Designing a minibinder against a CBS domain protein

The surface this binder covers is largely helical, a stretch of leucines and alanines bordered by charged and polar residues. It belongs to a CBS domain-containing protein from Gammaproteobacteria, and the sequence shown may be just one domain. The 86-residue binder meets it with its first and third helices. Every structure and binding outcome here is computed, and none comes from experiment.

Target sequence: MDVNKVMVSNVASCRHDTKLESIALMMWDNDCGCIPVVDSENKLIGIVTDRDIAMGAALQHKPLWEMTAQSICGEREVYCCKTRDDIHRALKLMQVHEVRRLPVVDSQNKLVGIISMGDVLASAEPAKDAALPLYELAAMLHAVSAHHTVPKLSASA

Starting binder: SEEEEREREAMRELLRLAYREAAKLLRKHGHEEIAEIVKEIMEKAEEKGEIEEMEKVTKVFIQILKAFKKGDPSEEDLKKLLKELQ

Computed backbone of the complex, before any changes:
């Protein structure tokens, strides 16, 4: 099952110079923990999470209105899904990156949607036409959890 | 066996995830009593550790998620879904 069948197309986003206070309010208004960062062509260039805001404020000792998305996104690798990605990939990325939502981009890297953990779970079916059977979902979650409980080969915390 | 133990833990993790998502929606929409019932069902199934029972409970929690995605399910609709676990 493709991500574009499961995603939500109405996506709140921000710019690199958007203040963290505004981003936090967007999170509140949209009941979410992450806001994609886009450029003037709507291409995805970053992601700001509520964890990023909390850590940014704690480490920089500045109020949220004096900090921007750029001050906490930096040159960090951006994780996202593409519209034609399988939802199994979306779930894996959410687990590995410990996020509950992922931006979705098209072939031109433009932001077109967002997919949540709840959306993936709601698409799971026991039925014969299922693109995401429960047993496969369980196996995938366990594989990611086993990797998460041991040191990652490519990362250090 | 080690393989059976891994399958059981995988299903337990899925159960916890489905519970968290369902409980979040239930509380957000004012269904606190049902959220507590869902919590008790999840804890009982997780403690028992039977793969088939955890899968059955997980399926019902996913139906709750589907119901919220379609609209605003009534308390009666939600109770009907939970009745399958009795």

Each mutant is built on the current lead, the best design so far, and compared with it. All substitutions are in the binder.

1. Q: How does E13->N/K28->S affect the bound state? A: It is predicted to be greatly destabilised. In the starting design's first helix, E13 hydrogen-bonds to the backbone of target H142 and K28 forms a salt bridge with target D31. The shorter replacements may reach neither partner, but the mutant has no reliable placement, so the cause is uncertain.

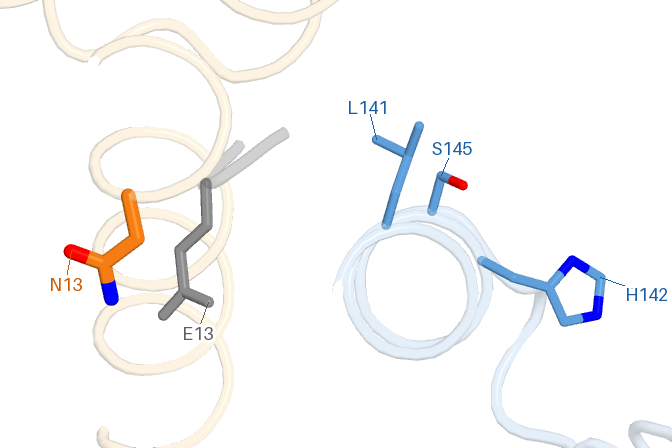
E13->N beside target L141, H142 and S145, with the old side chain gray, the new one orange and target residues blue. These views use one predicted model apiece and draw its polar contacts as dashes; a bond that most other predictions lack is treated as absent in the text.

2. Q: What happens to affinity when K69->M is introduced? A: Predicted affinity falls sharply. K69, in the third helix, forms a salt bridge with target D119. Methionine is similarly long but uncharged, and the model no longer docks convincingly. This lone substitution suggests that the charge pair helps anchor the binder.

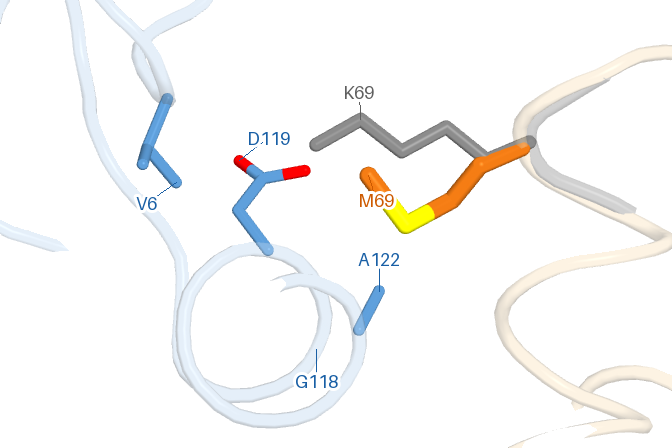
K69->M laid onto the earlier design's pose, near target G118, D119 and A122.

3. Q: Is E13->A/K66->R worth synthesizing for tighter binding? A: Likely yes, as predicted binding improves. A13 gives up the hydrogen bond to target H142 and just grazes target L141. In the third helix, R66 loses lysine's salt bridge with target E125 but hydrogen-bonds to the backbones of both target A122 and A124, where lysine bonded only to A124. Arginine's several donors suit such backbone oxygens, though either substitution could explain the gain. This mutant becomes the current lead.

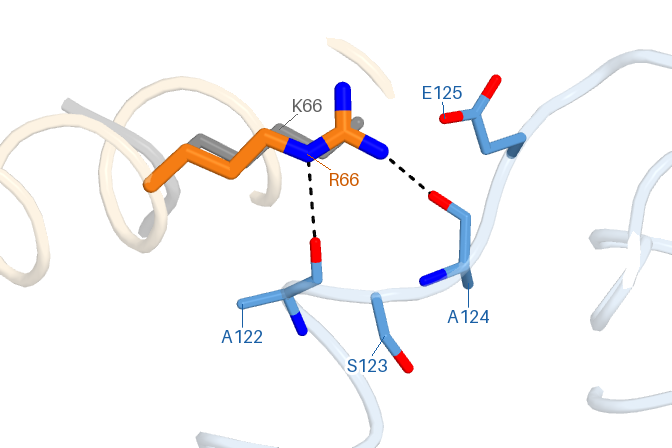
K66->R beside target A122, S123, A124 and E125.

4. Q: Is R6->Y/K28->R a tighter or looser binder than the current lead? A: Tighter, by prediction. In the lead, R6 only brushes target H142 and K28 no longer holds a lasting contact. Y6 now rests its ring against that histidine. R28 lies against target W28, hydrogen-bonds to its backbone and forms a salt bridge with target D31. Binder K69 also gains contact with target A122. Both ends of the first helix seem better secured, and both substitutions are carried forward.

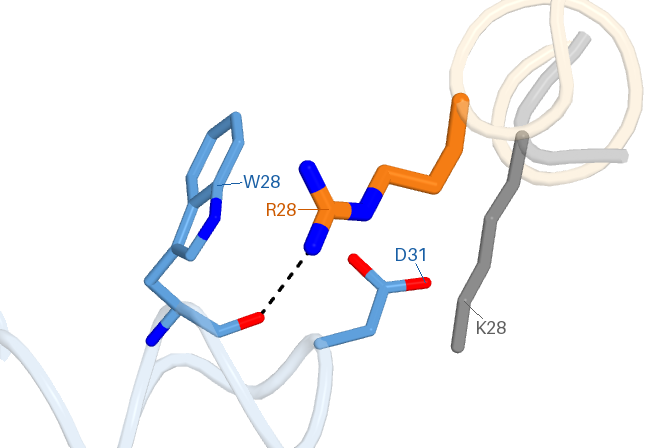
K28->R beside target W28 and D31.

5. Q: What is the impact of L14->I on the bound state? A: It is essentially unaltered in the model. L14, midway along the first helix, nestles among target L134, L137, A138 and L141. Isoleucine keeps all of these and adds target L121, while binder T58 replaces K59 against target L134. The patch apparently accepts either similarly sized hydrophobic residue. The lead keeps leucine.

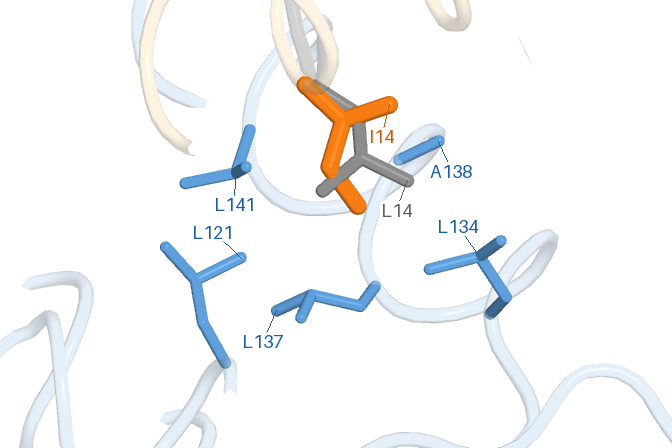
L14->I among target L121, L134, L137, A138 and L141.

6. Q: How does affinity respond to L17->R/K69->R? A: Computed affinity drops steeply. The binder adopts a different pose. R17 keeps contact with target L141 but leaves M117 and L121 to hydrogen-bond with target Q95. R69 trades target D119 and A122 for V144. A charge on the hydrophobic patch may force the move, but neither substitution is tested alone.

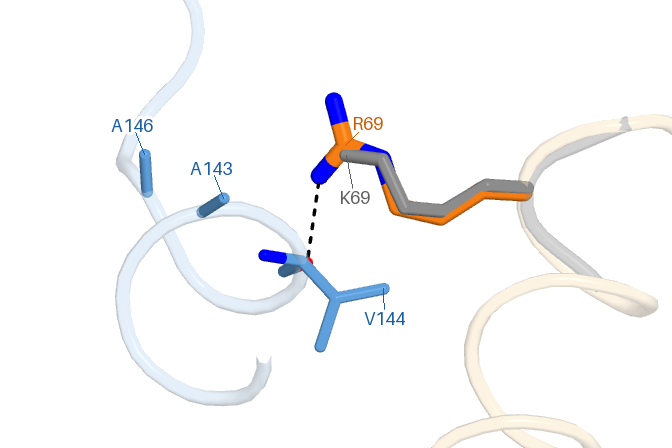
K69->R near target A143, V144 and A146, with the old binder laid onto the new pose.

7. Q: Would L14->N/L17->F be worth making for a stronger grip? A: No, it is predicted to bind far worse. Both leucines lie on the target's hydrophobic patch, sharing its L141, and without them no dependable docking emerges. Polar asparagine may be costly to bury, and phenylalanine may be too bulky at position 17.

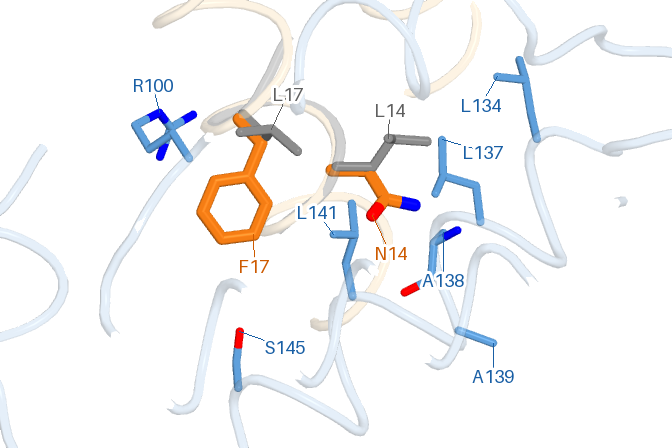
L14->N/L17->F laid onto the earlier design's pose, near target R100, L134, L137, A138 and L141.

8. Q: Does K59->S/R66->H bind more tightly or more loosely than the current lead? A: More loosely, the model predicts. In the third helix, K59 leans on target P126 and L134, which serine hardly reaches. H66 loses arginine's backbone hydrogen bonds and only skims target A122. Binder I62 gains contact with that alanine as K69 loses it. Shortening either side chain could account for the decline.

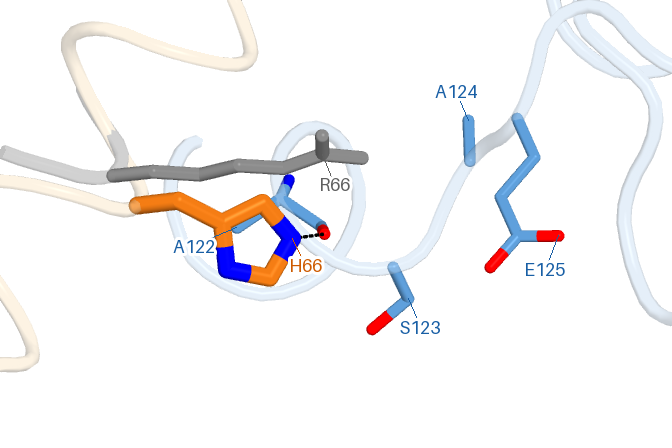
R66->H beside target A122, S123, A124 and E125.

9. Q: What does R28->K/E55->I do to the bound state? A: The modelled complex is destabilised. Lysine retains the salt bridge with target D31 but loses both the packing and the hydrogen bond with target W28. In the third helix, I55 swaps glutamate's faint touch on target L134 for contact with target Y135. Arginine may offer more than charge at position 28, though I55 could also be responsible.

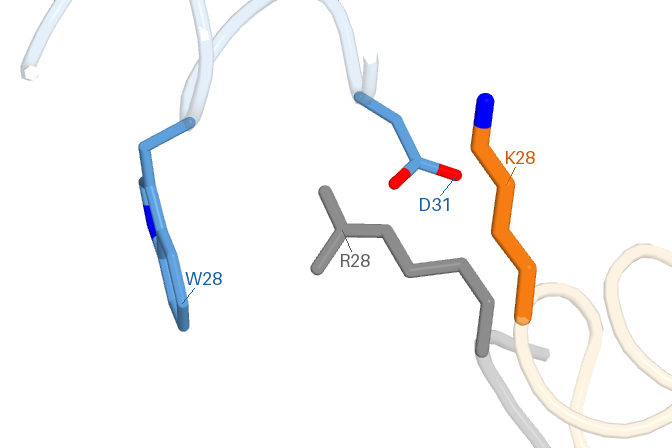
R28->K beside target W28 and D31.

10. Q: What becomes of affinity with L17->A? A: Predicted affinity rises substantially. Leucine contacts target M117, L121 and L141, whereas alanine keeps only L121. Yet its neighbours gain: binder A13 settles against target L141 and H142, and binder E21 against target M117. A small side chain probably lets the first helix sit closer, consistent with the poor results for mutants carrying arginine or phenylalanine here. This is the new lead.

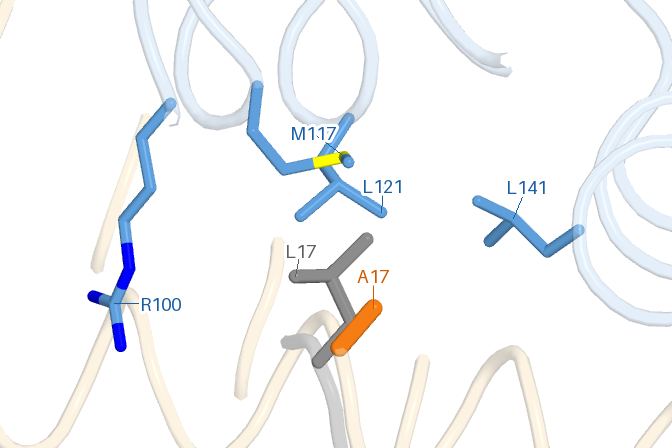
L17->A near target R100, M117, L121 and L141.

11. Q: Does E55->Q/L65->F merit synthesis if tighter binding is the goal? A: No, its expected binding is much weaker. Q55, like glutamate, scarcely meets target L134. The third helix's L65 rests on target L121, but phenylalanine lies against target G118 and A122 instead. Binder R28 loses its hold on target W28, and K69 on target A122. The larger ring may wedge the surfaces apart, although its effect is not isolated.

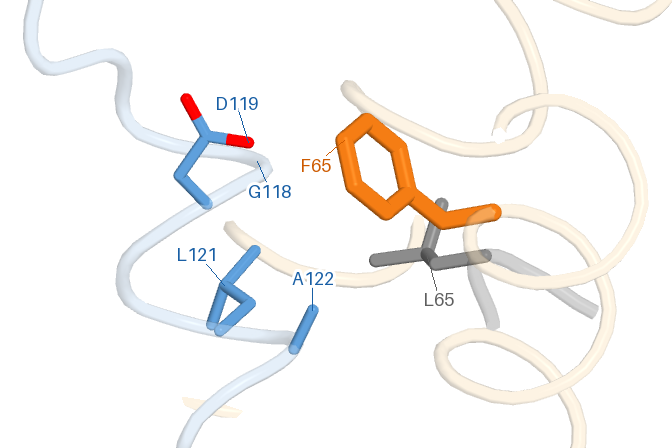
L65->F near target G118, D119, L121 and A122.

12. Q: Relative to the current lead, is E9->Q/S74->T tighter or looser? A: Neither, as predicted affinity is about equal. Q9, in the first helix, sits more fully against target H142 than glutamate does, without evident benefit. Position 74 is in a loop and makes no lasting target contact with either residue. The lead stands.

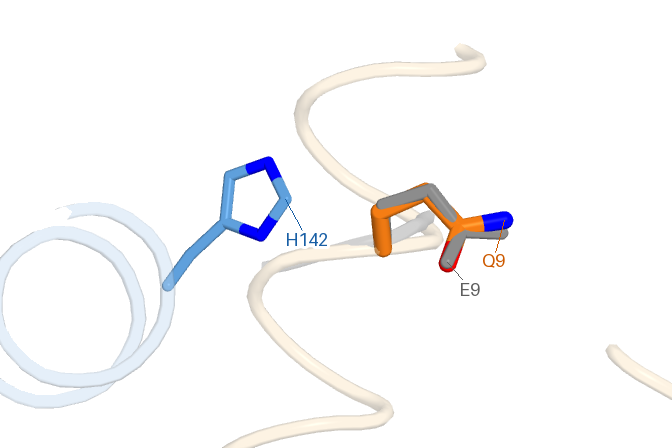
E9->Q beside target H142.

13. Q: How would you characterise the bound state after R20->Q? A: Its computed stability is about the same. R20, in the first helix, lightly touches the like-charged target R100, and neutral glutamine hydrogen-bonds to it instead. Meanwhile binder R28 loses its contacts with target W28, perhaps cancelling any gain. R20 stays.

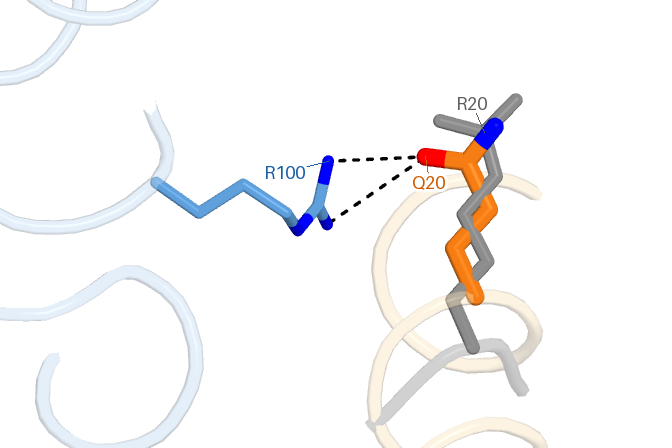
R20->Q beside target R100.

14. Q: Which way does affinity move with A13->K/L65->S? A: It falls a long way in the prediction. The model cannot place this mutant with confidence. Lysine may crowd the spot where A13 meets target L141 and H142, while small, polar serine probably cannot cover target L121 as L65 does.

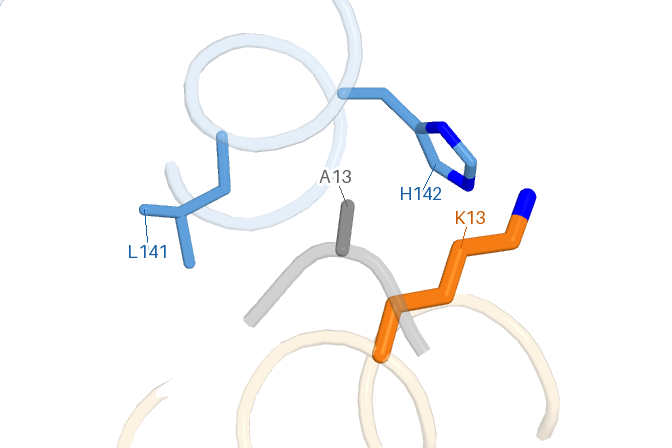
A13->K beside target L141 and H142.

15. Q: Is L14->W/L25->R worth making in pursuit of tighter binding? A: No, predicted binding is far poorer. W14 keeps target L134, A138 and L141 but loses L137. Further along the first helix, position 25 exchanges a glancing contact with target D31 for equally faint ones with target G118 and D119. Binder E9 gains contact with target H142, but A13 parts from target L141, and A17 and E21 from target L121. Tryptophan may prop the helix up, though R25 could contribute.

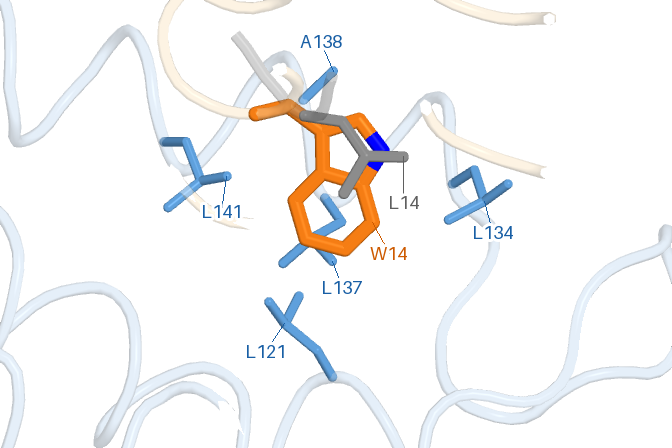
L14->W among target L121, L134, L137, A138 and L141.

The best design overall is mutant 10, carrying R6->Y/E13->A/L17->A/K28->R/K66->R. It has a confidently modelled interface and is predicted to bind far better than the starting design.

Final binder: SEEEEYEREAMRALLRAAYREAAKLLRRHGHEEIAEIVKEIMEKAEEKGEIEEMEKVTKVFIQILRAFKKGDPSEEDLKKLLKELQ

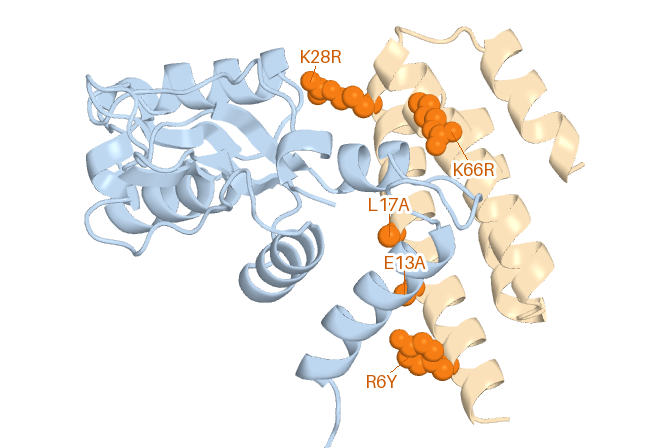
The whole final complex, with the target pale blue, the binder pale orange and side chains that differ from the start as orange spheres.

For this target, the predictions favor a close fit over the hydrophobic patch. Binder position 14 suits leucine or isoleucine against target L134, L137, A138 and L141. Position 17 does best with alanine, position 13 also appears to prefer a small residue, and L65 covers target L121.

Around the rim, they favor long, positive binder side chains: K69 for target D119, R66 for the backbone of target A122 and A124, and R28 for target W28 and D31. Binder Y6 rests on target H142, K59 on target P126 and L134, and E21 pairs with target R100.

The models argue against removing the charge at position 69, and against bulky, charged or polar replacements at 13, 14, 17 and 65. Only alanine at 17 and lysine at 69 are shown to matter by single substitutions, so the other preferences are less certain.